Designing a nanobody against a 4'-phosphopantetheinyl transferase family protein

The target came from Flavobacteriaceae, and its sequence may cover just one domain of the protein: MPLYKTIKPNSYTSIFVWKIEESFDELLENTPLTERSENRLLSMKSELHQRGFLSVRHLLKAAGYNDFDLYYTDNGKPHLKDGNHISITHSFTFSALIISDIEVGIDIEKNREKIKIIQHKFVNFERGFIHEDDD

The starting binder was a nanobody: QVQLQESGGGLVQAGGSLRLSCAASGIIISKNLLAWYRQTPGKQRERIAIITRGGITAYVDSVKGRFTISRDDAKNTMYLQMNSLIPEDTAVYYCNLKLLSRREVETFWGRGTQVTVSS

Here is the predicted structure of the unmutated complex.
């Protein structure tokens, strides 16, 4: 199951990237989900979105969390119960999450496979393409 | 010990109906994700229907509108109502249960029941 890349821009921030190669059933296997997440997963109309959703749970596992460590505000924004900051993004091919003790954001540009990291209040910076040759 | 027992399979003419049951013992289904799979010879096992703990359902396109998954938590049993059957529905049907906890998922399978749809 391909954890594609782990990036640590600094000592308090970690980024995890997943290359989505698995089927829905492969991704669902051995993936703990809350009831809310099960309902969200099955309400999605696109298997591609479903696979993206599930791959994020694999990223949570790689980061030392699981789906039960998340909660959502009314606008659907995910939060970690331990108070660390999280941001989640995905495209058809990749998913990524960022975790930090400061407020951060992450975005994958769909057409370019490029990660954009947004540090709240201070700095935006871009990482290069998510590509098997980027290391 | 957890056991899943399918029943209700058999031979049916095209256009007919069958209702499959999956009775669980050794586990309470009310907190579990449930699904029906089927497998034809020479093909991979295919998930055709799934139902969440909260009753949200999803189906593959080939069975939408014809098949209905349901659960009766009081009877500890899952069902698949199969209507407007066609010969392509001929397969071994398996029930599947995923026990979801905070740290792990355990997966249980039934032994399968044969459904044969004659033209």
């Amino acid at each position: 199951m391909p954890l594609y890349k782990t990036i640590k821009p600094n000592s308090y921030t970690s980024i995890f990237v997943w290359k989505i190669e698995e089927s829905f059933d492969e991704l669902l296997e051995n993936t703990p989900l809350t009831e809310r997440s099960e309902n969200r997963l099955l309400s999605m109309k696109s298997e591609l979105h479903q696979r993206g959703f599930l791959s994020v749970r694999h990223l949570l596992k790689a980061a030392g969390y699981n789906d039960f460590d998340l909660y959502y505000t009314d606008n659907g924004k995910p939060h970690l119960k331990d108070g660390n900051h999280i941001s989640i993004t995905h495209s058809f091919t990749f998913s990524a999450l960022i975790i930090s003790d400061i407020e951060v954001g992450i975005d994958i540009e769909k057409n370019r496979e490029k990660i954009k990291i947004i540090q709240h209040k201070f700095v935006n910076f871009e990482r290069g393409f998510i590509h098997e040759d980027d290391d | 010990q957890v056991q899943l027992q399918e029943s209700g399979g058999g031979l049916v003419q095209a256009g007919g109906s069958l209702r499959l049951s999956c009775a669980a013992s050794g586990i309470i289904i009310s907190k579990n994700l449930l699904a029906w799979y089927r497998q034809t010879p020479g093909k991979q096992r295919e998930r055709i229907a799934i139902i969440t703990r909260g009753g949200i359902t999803a189906y593959v396109d080939s069975v939408k509108g014809r098949f209905t998954i349901s659960r009766d938590d009081a009877k500890n049993t899952m069902y698949l109502q199969m209507n407007s059957l066609i010969p392509e529905d001929t397969a071994v049907y398996y029930c599947n249960l995923k026990l979801l906890s905070r740290r792990e998922v355990e997966t249980f399978w039934g032994r399968g029941t044969q459904v044969t749809v004659s033209s």

Residues were numbered sequentially along each chain, not by an antibody scheme. Nothing was measured in a lab: every structure was computed, and every gain or loss was judged from the predicted interface.

The site comprised two helical stretches of the target, carrying Phe24, Asp25, Leu28 and Glu29, then Glu35, Glu38, Asn39 and Leu42, with a loop through Pro32 between them and Phe68 nearby. It mixed acidic side chains with hydrophobic patches. The nanobody approached mainly with CDR2 and CDR3, plus some CDR1 and framework. The starting design served as the first lead.

1. The first mutant combined Ile50 to Leu in CDR2 with Glu104 to Lys and Thr107 to Glu in CDR3, for a predicted loss. Ile50 had rested on the target's Leu42, Glu104 had grazed its Pro32, and Thr107 had hydrogen-bonded to its Glu29. The mutant could not be placed reliably. An acid beside Glu29 may have been repelled, but the three mutations were not separated.

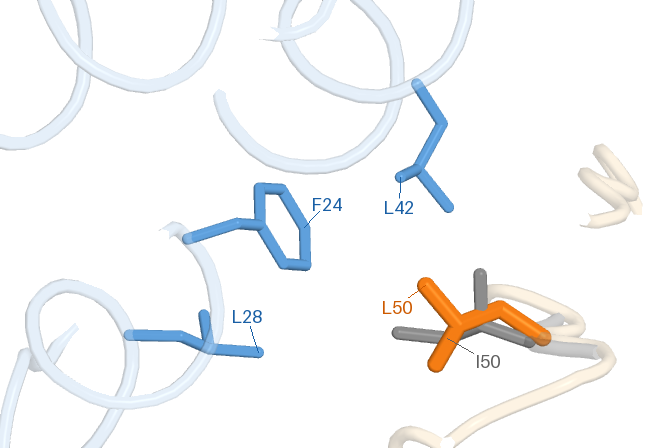
Ile50 to Leu near the target's Phe24, Leu28 and Leu42, with the old side chain in gray, the new one in orange and target residues in blue. Dashes in these pictures mark polar contacts in a single prediction; the text counts only contacts that most of the models share.

2. Changing Ala58 to Met in CDR2 gave a predicted gain. Alanine had scarcely reached the target's Leu42, whereas methionine packed against both Leu42 and Phe24. The longer, flexible side chain probably covered hydrophobic surface that a methyl group had left exposed. This mutant became the current lead.

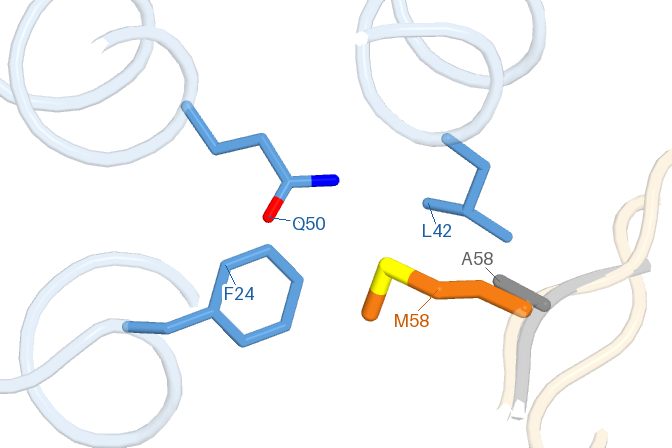
Ala58 to Met, with the target's Phe24, Leu42 and Gln50.

3. Ile56 to Thr in CDR2, with Arg103 to Met and Thr107 to Arg in CDR3, brought a predicted loss. Thr56 kept contact with the target's Leu42 and now hydrogen-bonded to its Asn39, while Met103 made no lasting contact. Arg107 gained a salt bridge to the target's Glu29 and a hydrogen bond to its Asn30, but the binder's Lys98 lost its own bridge to Glu29. One charge pair may simply have displaced another. The lead stayed.

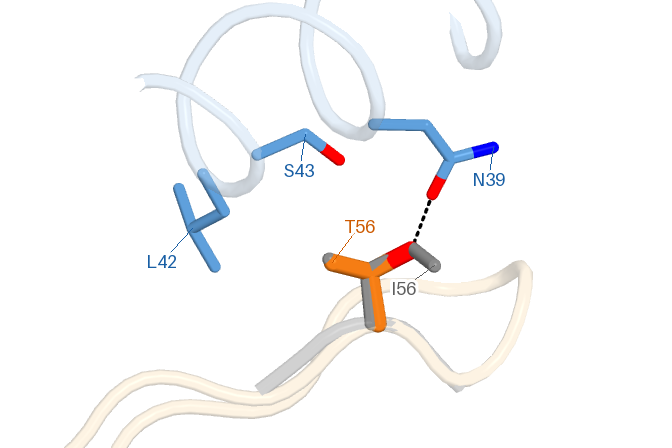
Ile56 to Thr, with the target's Asn39, Leu42 and Ser43.

4. Next came Leu33 to Asn in CDR1, with Arg103 to Lys and Val105 to Thr in CDR3, and the predicted loss was large. The binder's Leu33 and Arg103 had made only glancing contacts, but Val105 had lain against the target's Asn30, Thr31 and Pro32. No trustworthy pose emerged. Making two hydrophobic side chains polar plausibly hurt, though no single mutation could be blamed.

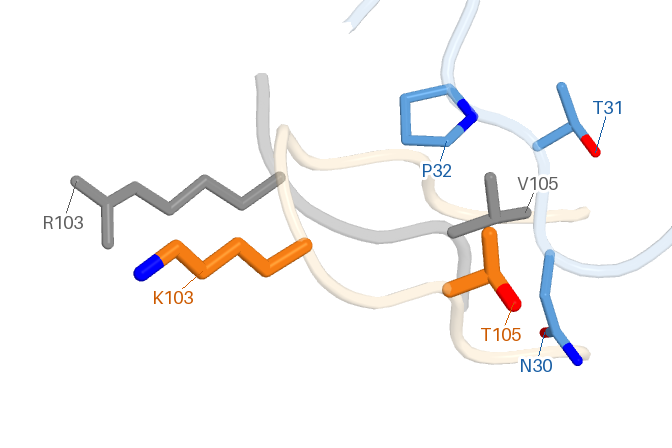
Val105 to Thr and Arg103 to Lys, laid onto the earlier pose, with the target's Asn30, Thr31 and Pro32.

5. Arg53 to Tyr, alone in CDR2, produced a large predicted loss. Arginine had formed a salt bridge with the target's Glu38, leaned on its Glu35 and hydrogen-bonded to the backbone of its Leu33. With tyrosine, the binder's position became uncertain. A neutral ring presumably could not replace a long, charged hydrogen-bond donor among these acids.

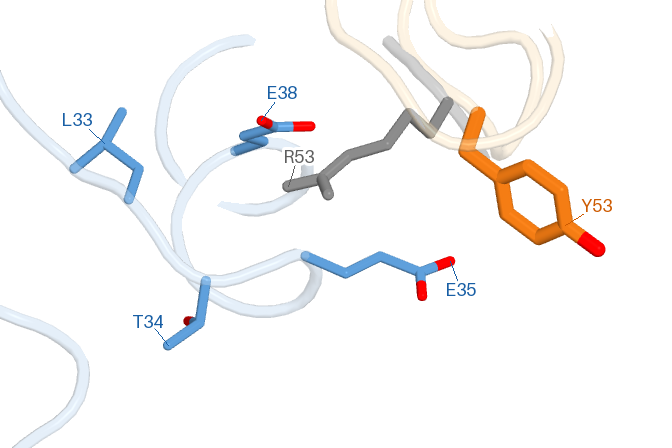
Arg53 to Tyr, with the target's Leu33, Thr34, Glu35 and Glu38.

6. For Gly54 to Lys in CDR2, the result was a predicted loss. Glycine had only brushed the target's Glu35 and Asn39. Lysine packed on both but formed no salt bridge, and the binder's Leu100 came away from the target's Glu38. A side chain here may have disturbed the fit of the loop, so the lead kept its glycine.

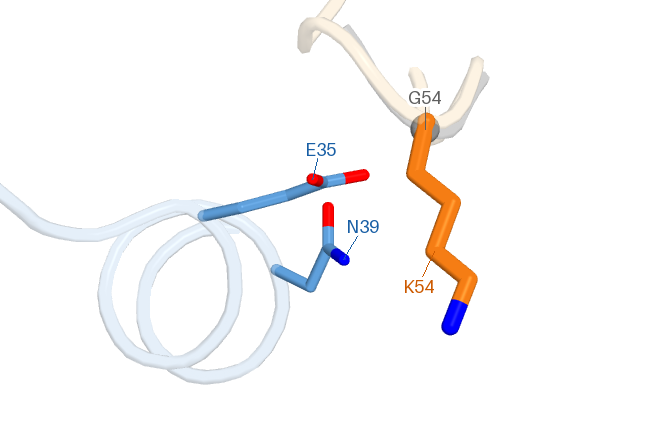
Gly54 to Lys, with the target's Glu35 and Asn39.

7. Replacing Lys98 with Arg in CDR3 yielded a predicted gain. Lysine had paired with the target's Glu29; arginine instead packed on its Leu28 and hydrogen-bonded to the backbone of Leu28 and Thr31. The broader charged group, with its extra donors, probably suited those carbonyls. Elsewhere, the binder's Leu100 shifted from the target's Glu38 to Pro32, its Leu33 settled on Glu38, and its Arg102 drew back from Phe68. Arg98 joined the current lead.

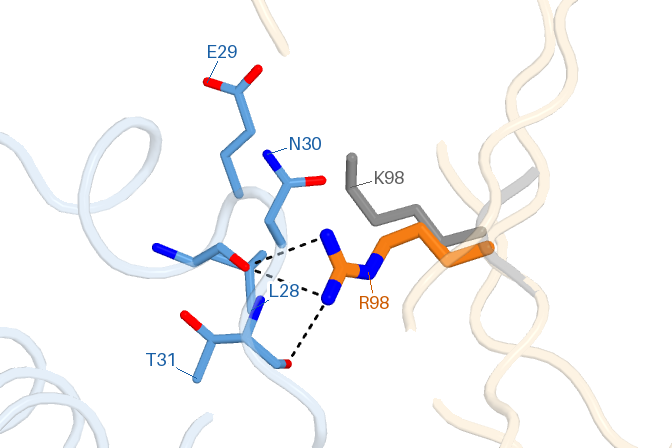
Lys98 to Arg, with the target's Leu28, Glu29, Asn30 and Thr31.

8. Together, Ile50 to Arg, Ile56 to Pro and Val105 to Tyr scored a predicted loss. The binder adopted a different pose. Arg50 left the target's Leu42 for Phe24 and a salt bridge with Asp25, Pro56 moved from its Asn39 and Leu42 to Lys45, Ser46, Glu47 and Gln50, and Tyr105 let go of the Pro32 loop. The new contacts apparently did not repay the lost packing, and the lead stood.

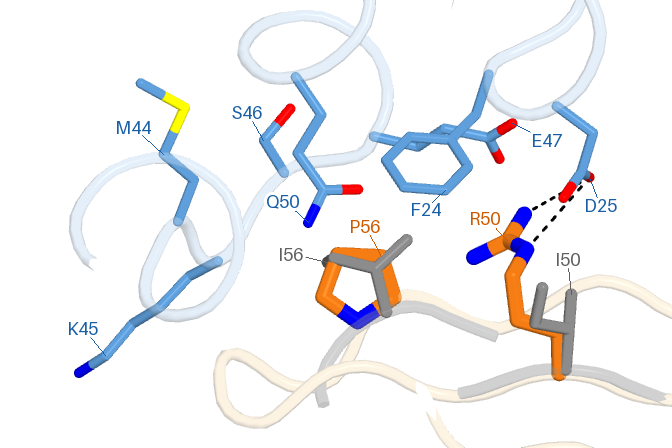
Ile56 to Pro and Ile50 to Arg, with the old binder laid onto the new pose near the target's Phe24, Asp25 and Met44 through Glu47.

9. A mutant carrying Gly54 to Glu, Arg102 to Glu and Val105 to Gly showed a large predicted loss. No dependable pose was found. Gly54 had sat near the target's Glu35, Arg102 near its Phe68, and Val105 on its Pro32 loop. Adding two acids against an acidic surface and removing the valine's packing could each have contributed.

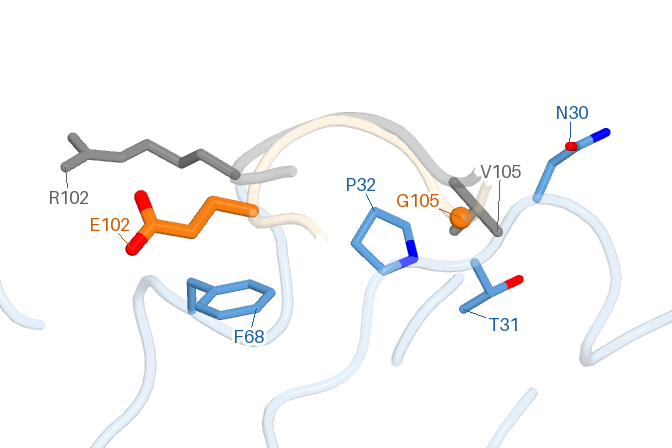
Val105 to Gly and Arg102 to Glu, with the target's Asn30, Thr31, Pro32 and Phe68.

10. With Ile50 to Leu, Ile56 to Val and Leu100 to Met, there was a predicted gain. Leu50 reached the target's Phe24 as well as Leu42, Val56 stayed on its Asn39 and Leu42, and Met100 stayed on its Pro32. The binder's Met58 added the target's Gln50, and Arg102 regained Phe68, although near the like-charged target Lys81; Arg98 lost its bond to Thr31. Reshaping these side chains while keeping them hydrophobic may have improved the fit. All three entered the current lead, which suggested that Leu50 alone had not explained the first mutant's loss.

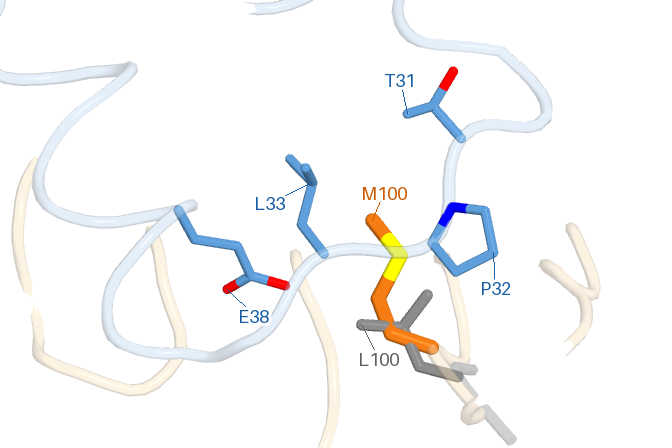
Leu100 to Met, with the target's Thr31, Pro32, Leu33 and Glu38.

11. Leu50 to Val, Val56 to Asp and Ser101 to Phe led to a large predicted loss. Leu50 and Val56 had both covered the target's Leu42, while Ser101 in CDR3 had skimmed its Pro32 and Phe68. The model could not settle the complex. Shortening one hydrophobic side chain and charging the other may have spoiled the Leu42 patch, though the bulky phenylalanine was also a suspect.

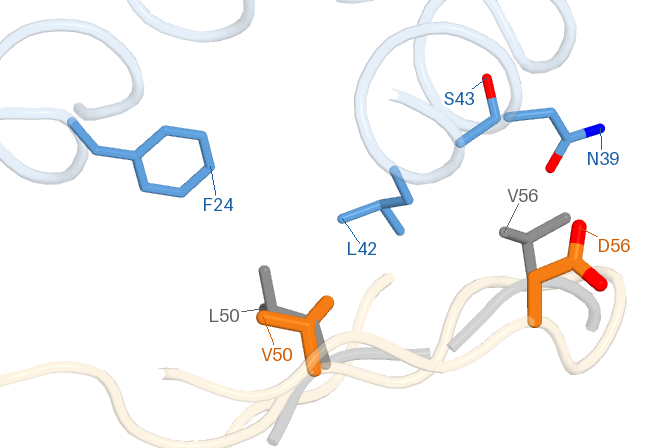
Val56 to Asp and Leu50 to Val, with the target's Phe24, Asn39, Leu42 and Ser43.

12. Thr52 to Ser in CDR2, alongside Leu99 to Arg and Ser101 to Leu in CDR3, delivered a predicted gain. Serine kept the hydrogen bond to the target's Asn39 and the packing on Glu38, but gave up Leu42. Position 99 remained out of steady contact, and 101 still only grazed the target. The binder's Arg98 stopped packing on the target's Leu28, while Arg53 added contacts with its Glu38 and a hydrogen bond to its Thr34 backbone. Dropping a methyl group perhaps let CDR2 sit closer, but this was not tested alone. The current lead took all three.

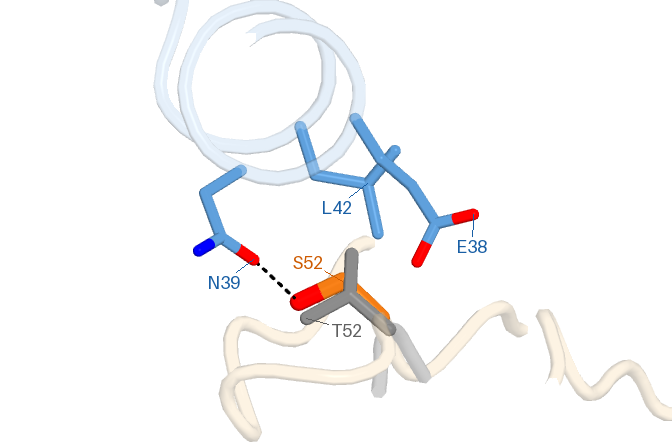
Thr52 to Ser, with the target's Glu38, Asn39 and Leu42.

13. Returning Val56 to Ile and Met100 to Leu, while changing Glu104 to Asp, ended in a predicted loss. Ile56 touched the same target residues as valine, and Asp104 remained marginal. The clearest difference was at 100, where packing on the target's Pro32 gave way to faint, scattered contacts. Methionine may have fitted better in this setting, and the lead was unchanged.

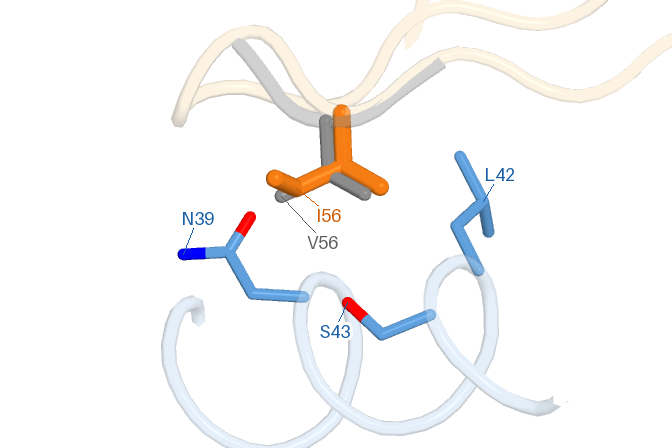
Val56 to Ile, with the target's Asn39, Leu42 and Ser43.

14. Three CDR2 mutations, Arg53 to Phe, Gly54 to Pro and Val56 to Ile, caused a large predicted loss. Phe53 retained only packing on the target's Glu35, losing the Glu38 salt bridge and all the hydrogen bonds. Pro54, lacking a backbone NH, no longer hydrogen-bonded to the target's Asn39, and Ile56 lost its Ser43. Given the earlier tyrosine result, removing Arg53 probably accounted for much of the loss.

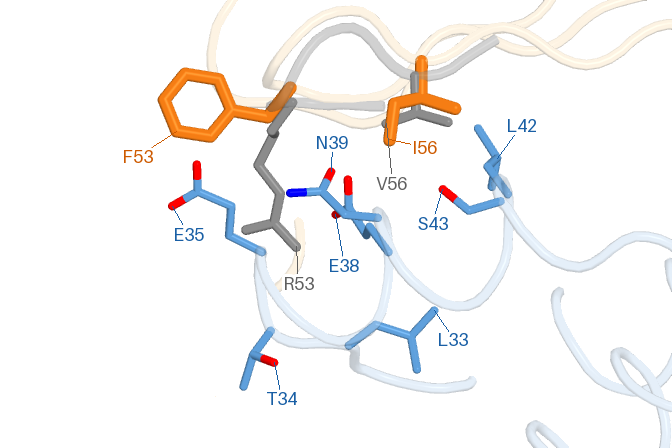
Arg53 to Phe and Val56 to Ile, with target residues including Glu35, Glu38, Asn39 and Leu42.

15. Leu33 to Ile, Ser52 to Thr and Met58 to Glu registered a predicted loss. The pose shifted, and the binder's Ile33 lost the target's Leu28 and hardly met its Glu38. Thr52 moved from the target's Glu38 and Asn39 to its Glu29, Asn30 and Pro32. Glu58 abandoned the Phe24 and Leu42 patch for the target's Pro32, Asn66 and Phe68. A charge probably suited that patch poorly, although the other mutations may have contributed.

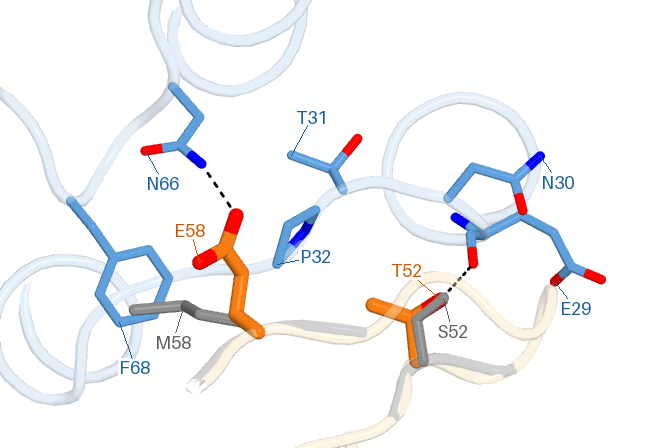
Ser52 to Thr and Met58 to Glu, with the old binder laid onto the new pose near the target's Glu29, Asn30, Pro32, Asn66 and Phe68.

The best design overall was the twelfth mutant, a large predicted gain over the start, with a confidently modelled interface. It carried Leu50, Ser52, Val56, Met58, Arg98, Arg99, Met100 and Leu101: QVQLQESGGGLVQAGGSLRLSCAASGIIISKNLLAWYRQTPGKQRERIALISRGGVTMYVDSVKGRFTISRDDAKNTMYLQMNSLIPEDTAVYYCNLRRMLRREVETFWGRGTQVTVSS

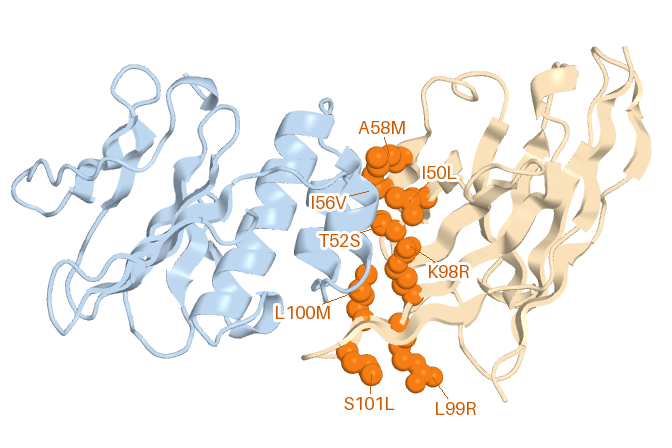
The final complex, with the target in pale blue, the binder in pale orange and side chains that differ from the start as orange spheres.

What, then, did the predictions favor? They favored hydrophobic cover for the target's Phe24 and Leu42, supplied by the binder's Leu50, Val56 and Met58, with Met100 and Val105 on the Pro32 loop and the binder's Leu33 on the target's Leu28 and Glu38. They favored arginine at 53 and 98, which in the final model paired with the target's Glu38 and Glu29; Arg47 and Arg102 likewise met its Asp25 and Asp69. Small residues, Ser52 and Gly54, hydrogen-bonded to the target's Asn39.

They disfavored aromatic replacements for Arg53 and added bulk at 54. On weaker evidence from combined mutations, they also disfavored new acids facing this site, charges on the hydrophobic patch, loss of Val105, and a second basic residue competing for the target's Glu29.